Editing a nanobody against an integration host factor-like domain

The starting design was a 118-residue nanobody set against a helix-two turn-helix domain-containing protein, of the integration host factor-like kind, from an unclassified Pseudonocardia. Both chains are numbered sequentially, without an antibody numbering scheme.

Starting nanobody: EVQLQESGGGLVQAGGSLRLSCAASGSTSNIWLMGWYRQAPGKQREVVAVIQRDGTTKYVDSVKGRFTISRDNAKNTVYLQMNSLKPEDTAVYYCNVLFLYGIPEQEWGKGTLVTVSS

Target, possibly one domain of the protein: MALPHLAANERAAALDKALAARRERAAVKARLRRSETSVEDVLNQAQTNDALQQIKVVELLLALPNFGNHRATALMQRLRIAPNRRIRGLGRRQREALRIEYPRP

Here is the predicted structure of the unmutated complex.
């Protein structure tokens, strides 16, 4: 089995990538909170960004200013998005609806 | 408080046209995004079209080229011109407004029925 014998530099590189991905997701959520980006922009960027694909949809919505748990729950129920769904797991119609309903200002 | 009043629904034959209107009244200065949604029997409510204060529009693919959304910011009224109507467009159409600040974050109209017969 190859995995137990990974070289130390390979393990360090994997950790660096994971930490960078976490920082990038946090930065995107912070920009949403400050109204510096939009749900539409994040969904578009995620098409080519695996770190963003991992963001939970509920976390994306709650990062928006004045978007509370009640509104997030109601929206996800209407679009039939499971509570733990990540951006990568959104269907085509769900993505289309979110882009239309939460456009770039 | 904002109140929404839809009008313009009715029965029309396939290929026909209808124009929906939705007037917003009350504390309307905070309205940023206006839109139309629809709900067919047994289906989820879905977005049809939205329009921003600056006039920027977006449409769901199934209505592009047939429907046109517009707004009159002075009257806080949004319109949906529906051309080349199909039986699958049959639904209750709801007006929606999204507020820039405050609570509630949005308001819904009571809906207007559009029936397209074949």

The nanobody lay along a helix and the tail that follows it. Its Val47, Val50 and Tyr37 covered the helix around target Ile100 and Glu101, while Trp32, Leu33 and Gln52 met the proline-rich tail. Binder Lys58 and Asp61 formed salt bridges with target Glu40 and Arg92, and CDR3 reached toward target Asn66 and Arg71. All structures and binding effects here are model predictions, and experiments might show otherwise.

The first step changed binder leucine 33 to aspartate, valine 50 to tyrosine and glutamine 52 to tyrosine. Leu33 and Gln52 had rested on target Pro103, and Val50 on Ile100. The variant ranked worse and had no reliable pose. Charge and added bulk may have suited these nonpolar contacts poorly.

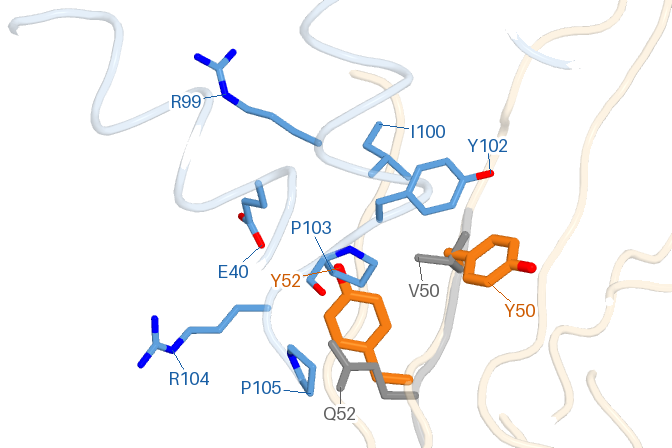
Tyr50 and Tyr52 overlaid on the earlier pose near target Ile100 and Pro103, with old side chains gray, new ones orange and target residues blue. In every panel, a dashed line is a polar contact in that particular model; the text goes by what most predictions agree on, which may be fewer bonds.

Next, binder glutamine 52 went to lysine, tyrosine 59 to phenylalanine and tyrosine 101 to leucine. Gln52 had hydrogen-bonded to the backbone of target Arg104, while the tyrosines grazed Glu96, Ile100 and Asn66. Predicted binding was reduced, and the placement became uncertain. A lysine beside the target's arginine was one possible cause.

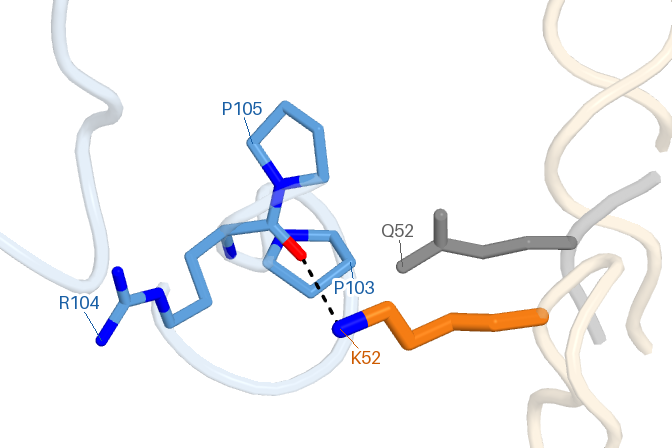
Glutamine 52 to lysine, beside target Pro103, Arg104 and Pro105.

Binder leucine 98, in faint contact with target Arg71 and Glu101, was then changed to isoleucine. Predicted binding was essentially unchanged. Ile98 brushed only Arg71, and so similar a side chain probably disturbed little.

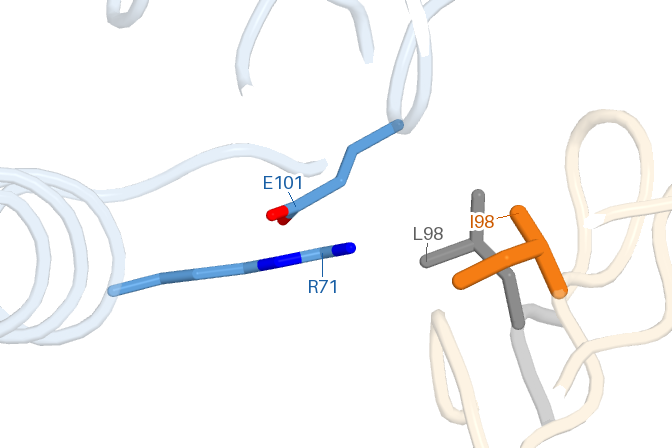
Leucine 98 to isoleucine, with target Arg71 and Glu101.

The fourth step took binder leucine 100 to tyrosine and tyrosine 101 to glutamate, both at the fringe of target Asn66. The pair ranked far worse, with no dependable pose. Such light contacts did not explain the loss.

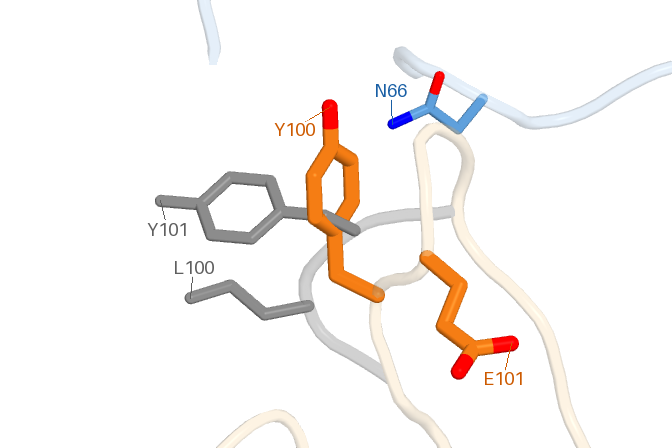
Tyr100 and Glu101 of the binder overlaid on the earlier pose near target Asn66.

Binder leucine 33, lying against target Pro103, was changed on its own to methionine. Predicted binding was reduced, and the complex could not be placed with confidence. Methionine is also nonpolar, so leucine's compact, branched shape seemed to matter.

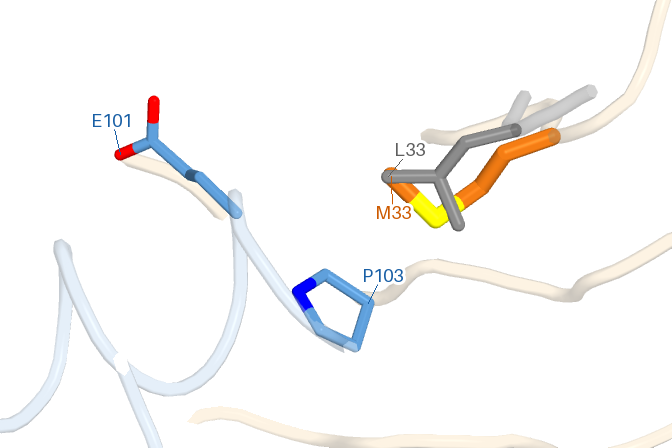
Leucine 33 to methionine, near target Glu101 and Pro103.

The sixth step changed binder leucine 33 to phenylalanine, tyrosine 59 to lysine and leucine 98 to tyrosine. Of the old residues, only Leu33, on target Pro103, had made firm contact. Predicted binding was sharply reduced and the pose uncertain. The larger rings may have caused crowding, though no edit was isolated.

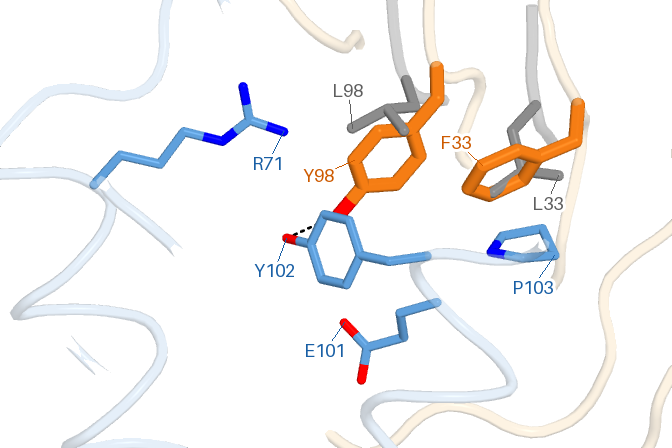
Phe33 and Tyr98 of the binder, with target Arg71, Glu101, Tyr102 and Pro103.

Then binder leucine 33 became glutamate, valine 50 threonine and glycine 102 phenylalanine. These had touched target Pro103, Ile100 and, faintly, Asn66. The design ranked far worse, without a trustworthy pose. Making two nonpolar contacts polar was a plausible reason.

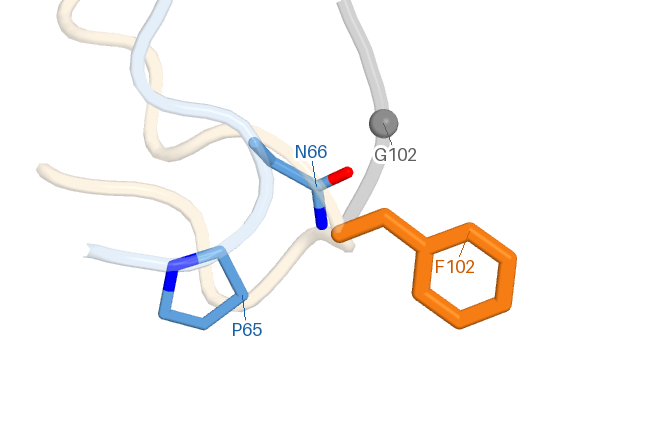
Glycine 102 to phenylalanine, overlaid on the earlier pose near target Pro65 and Asn66.

The eighth step changed binder tryptophan 32, which lay across target Pro103 and Pro105, to tyrosine. Predicted binding improved, and this became the best design so far. Tyr32 kept the Pro105 contact and hydrogen-bonded to the backbone of Pro103, although binder Glu105 left target Arg71. Pairing a ring against proline with a polar bond probably accounted for the gain.

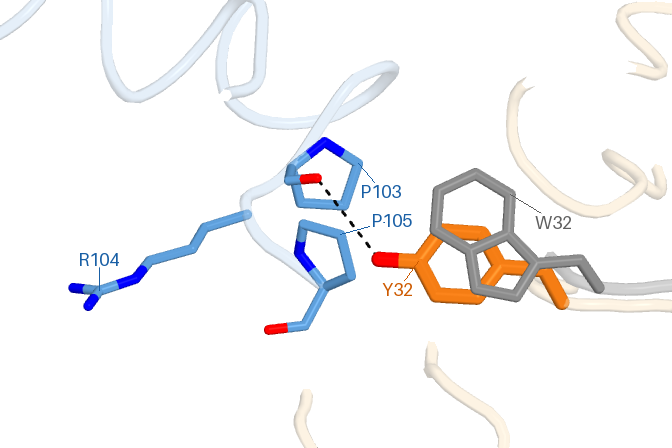
Tryptophan 32 to tyrosine, against target Pro103, Arg104 and Pro105.

With Tyr32 in place, binder tyrosine 59, which only skimmed target Glu96 and Ile100, was changed to alanine. The result ranked far worse, and no clear pose emerged. The contacts did not explain this, but alanine may have been too small to support the neighbouring binder structure.

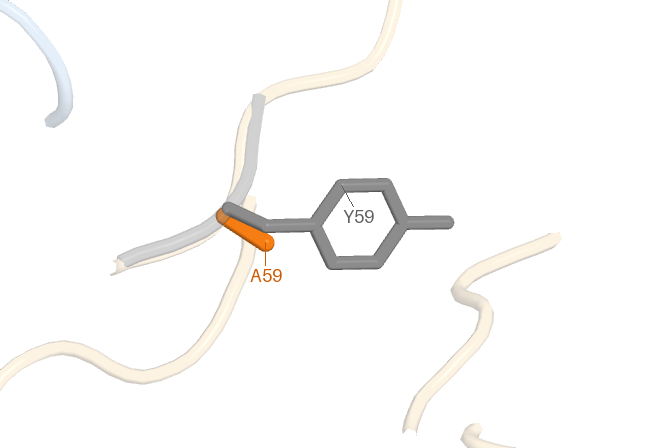
Tyrosine 59 to alanine, with no target residue close enough to be drawn.

The tenth step changed binder glutamine 52 to tryptophan, lysine 58 to asparagine and tyrosine 101 to threonine. Gln52 had bonded to the target's Arg104 backbone, Lys58 had paired with Glu40 while crossing Ile100 and Pro103, and Tyr101 had grazed Ser35. Predicted binding was greatly reduced, leaving the pose in doubt. Short, neutral asparagine could not replace lysine's salt bridge, which likely contributed.

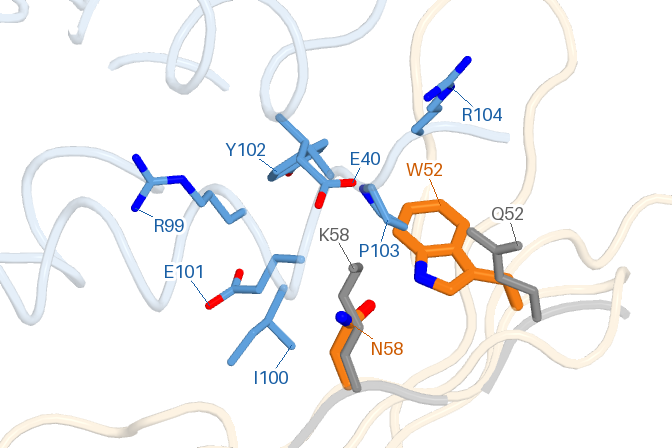
Trp52 and Asn58 overlaid on the earlier pose near target Glu40, Ile100, Pro103 and Arg104.

Binder leucine 98 was next changed to lysine and tyrosine 101 to arginine, at positions in slight contact with target Glu101 and Ser35. This ranked far better, and both edits were carried forward. Lys98 lay against target Tyr102, and Arg101 brushed Asn66. Binder Arg45 gained a backbone hydrogen bond to target Arg78, binder Glu105 met Phe67 and Arg71, and binder Gln44 left Arg80. The benefit may have come from this broader reseating, and neither edit could be credited alone.

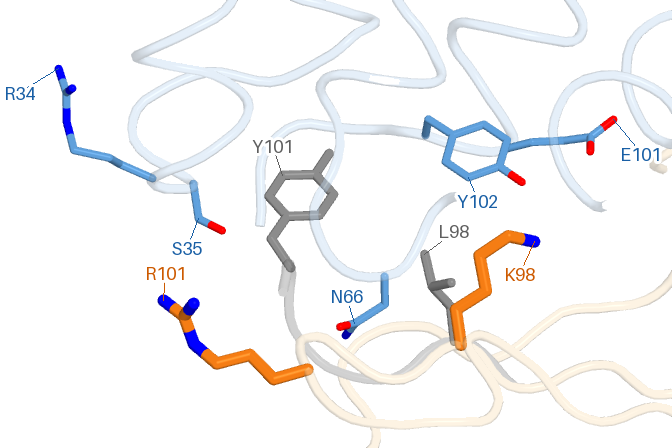
Lys98 and Arg101 near target Ser35, Asn66, Glu101 and Tyr102, with the old binder overlaid on the new pose.

The twelfth step changed binder lysine 98, against target Tyr102, to tyrosine, and glycine 102, near Asn66, to serine. A large reduction in predicted binding followed. Tyr98 hydrogen-bonded to target Tyr102 and Ser102 found no lasting partner, but the pose shifted, separating binder Lys58 from Pro103 and binder Glu105 from Phe67. The rigid ring may have gained its bond at the expense of the wider fit.

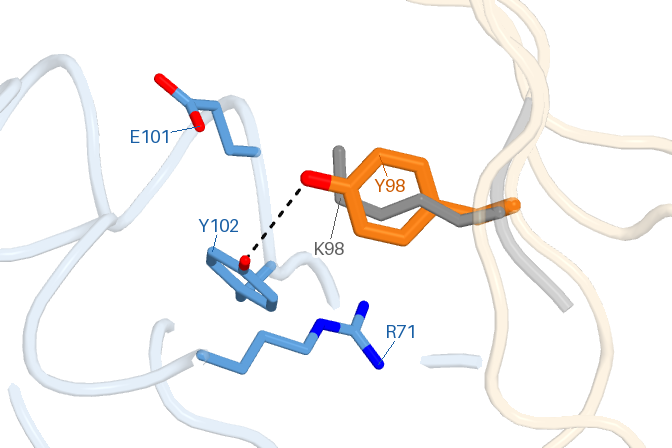
Lysine 98 to tyrosine, with target Arg71, Glu101 and Tyr102.

Then binder tyrosine 32 went back to tryptophan, threonine 56 to arginine and glycine 102 to asparagine. Tyr32 had by now rested only on target Pro105, Thr56 had no consistent contact, and Gly102 skimmed Asn66. The variant ranked better and became the best design so far. Trp32 covered both tail prolines, Arg56 hydrogen-bonded to the backbone of target Arg104 and Pro105, and the backbone of Asn102 bonded to Asn66. Binder Gln52 also reached Pro105. Together the edits appeared to hold the tail more completely.

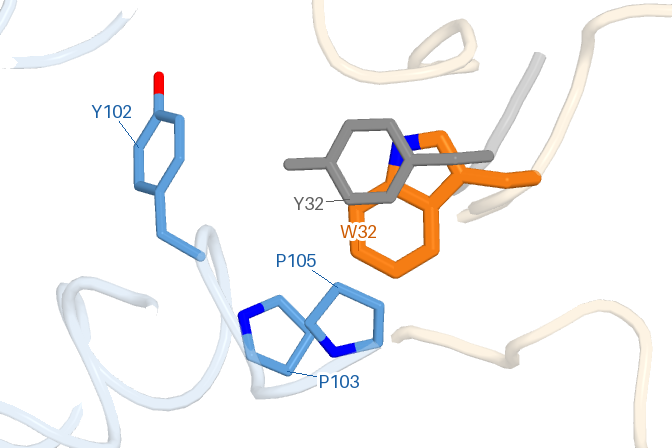
Tyrosine 32 to tryptophan, beside target Tyr102, Pro103 and Pro105.

The fourteenth step changed binder tyrosine 59, at the edge of target Glu96 and Ile100, to methionine, and asparagine 102, bonded to Asn66, to phenylalanine. Predicted binding stayed level. Met59 kept the light contacts, Phe102 settled against target Ser35, and binder Asp61 lost its salt bridge to Arg92. Position 59 apparently did not require a ring here.

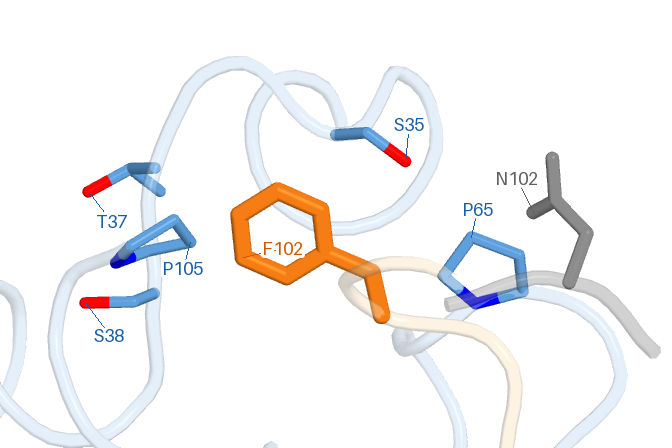
Asparagine 102 to phenylalanine near target Ser35, Thr37 and Pro65, with the old binder overlaid on the new pose.

Binder asparagine 102, with its backbone bond to target Asn66, was then changed alone to aspartate. The ranking hardly moved. Asp102 merely grazed target Ser35, Pro65 and Asn66, while binder Pro104 met Asn66 and Gln52 left Pro105. The hydrogen bond thus seemed dispensable.

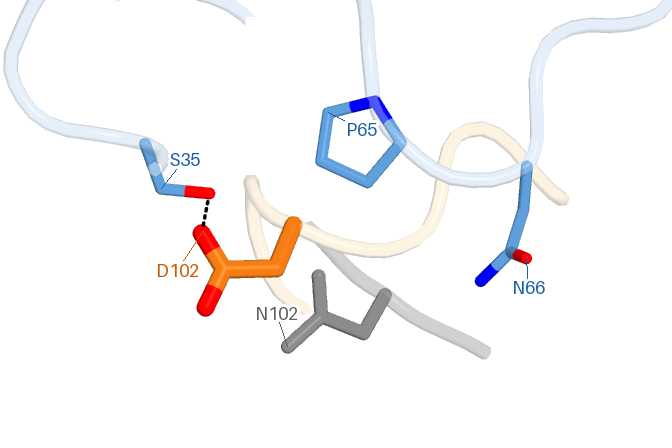
Asparagine 102 to aspartate, with target Ser35, Pro65 and Asn66.

The sixteenth step changed binder leucine 100 and asparagine 102 to glycine, and isoleucine 103 to phenylalanine. Leu100 had no regular partner, and the other two had contacted target Asn66. Predicted binding was about unchanged. Phe103 leaned on target Pro65, perhaps offsetting the lost bond, while the glycines touched little or nothing.

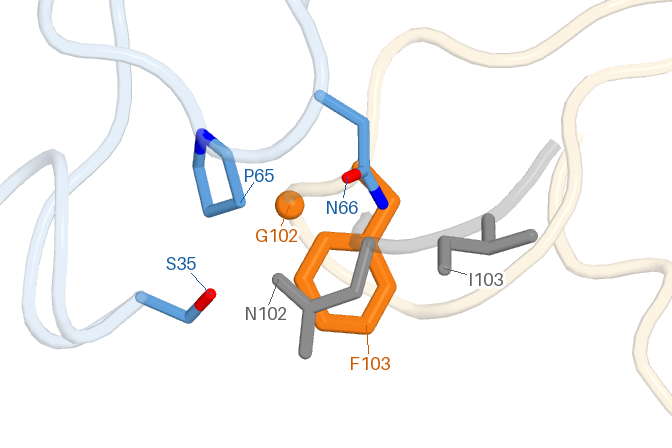
Gly102 and Phe103 near target Ser35, Pro65 and Asn66, with the old binder overlaid on the new pose.

Next, binder valine 50, on target Ile100, went to leucine, and tyrosine 59, near Glu96 and Ile100, to asparagine. The two designs ranked alike. Leu50 extended to target Glu101, Asn59 kept the faint contacts, and binder Pro104 met Asn66 and Arg71. Binder Gln52 and Lys98 left Pro105 and Tyr102, so gains and losses may have cancelled.

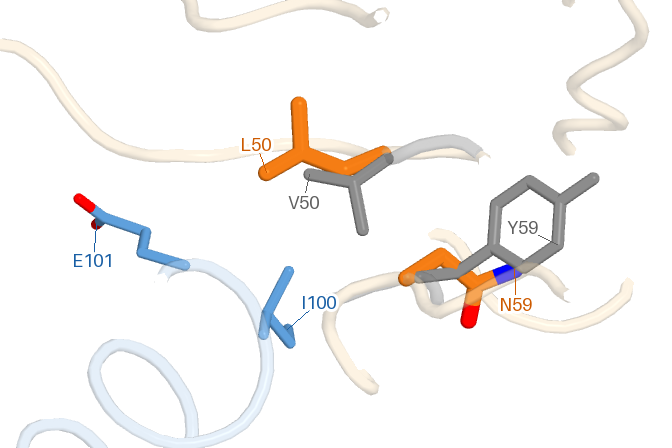
Leu50 and Asn59 of the binder, with target Ile100 and Glu101.

The eighteenth step changed binder tyrosine 59 to valine, arginine 101 to glutamate and asparagine 102 to threonine. Tyr59 had skimmed the target helix, and the others had hydrogen-bonded to Ser35 and Asn66. Predicted binding held steady. Val59 grazed target Ile100, binder Glu101 lay against Pro105, and Thr102 met Ser35. The tolerated reversal suggested that positive charge at 101 was unnecessary in this design.

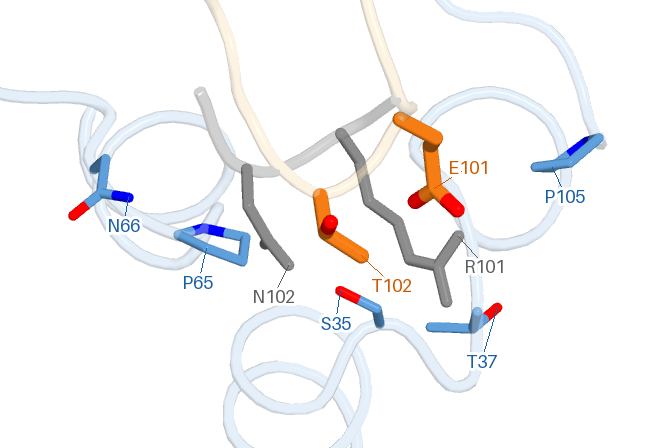
Binder Glu101 and Thr102, near target Ser35, Asn66 and Pro105.

Binder glutamine 52 and arginine 101 were then changed to leucine, and isoleucine 103 to tyrosine. Gln52 had contacted target Arg104 and Pro105, Arg101 had bonded to Ser35, and Ile103 had brushed Asn66. This ranked about the same. Leu52 covered both tail prolines, Leu101 contacted Pro105 and bonded to Ser35 through its backbone, and Tyr103 stayed peripheral. Binder Asn102 also reached target Thr37 and Leu64. The new contacts probably compensated for the lost side-chain bonds.

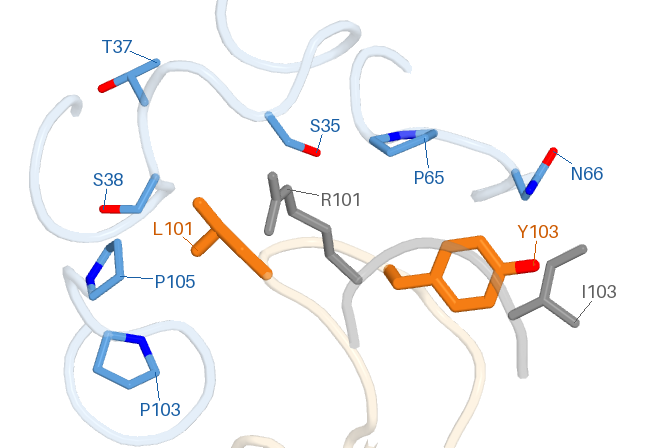
Leu101 and Tyr103 of the binder, near target Ser35, Pro65, Asn66 and Pro105.

The best design overall came from the thirteenth step. It ranked far better than the start and had a confidently predicted interface. With Trp32 restored, it differed by threonine 56 to arginine, leucine 98 to lysine, tyrosine 101 to arginine and glycine 102 to asparagine.

Final nanobody: EVQLQESGGGLVQAGGSLRLSCAASGSTSNIWLMGWYRQAPGKQREVVAVIQRDGRTKYVDSVKGRFTISRDNAKNTVYLQMNSLKPEDTAVYYCNVKFLRNIPEQEWGKGTLVTVSS

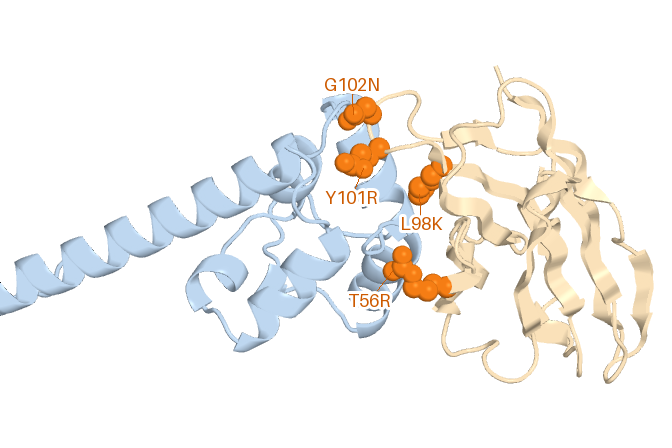
The final complex, with the target pale blue, the binder pale orange and side chains that differ from the start as orange spheres.

For this target, the predictions favored a binder that covered the stretch from Ile100 to Pro105. The tail prolines suited an aromatic ring at binder position 32 and leucine at 33, with Gln52 and Arg56 bonding to the tail's backbone, although leucine also served at 52. The helix suited aliphatic side chains at binder 47 and 50, with Tyr37 bonded to target Glu101 and Lys58 reaching across to Glu40. Lysine at 98 accompanied the largest gain, whereas binder positions 100 to 103 accepted varied side chains once the improved interface was in place.

The predictions disfavored alanine at binder position 59 and replacement of Leu33, even by methionine. They also counselled against tyrosine at 98, bulky rings at 50 or 52, threonine at 50 and loss of Lys58, though these were seen only alongside other edits.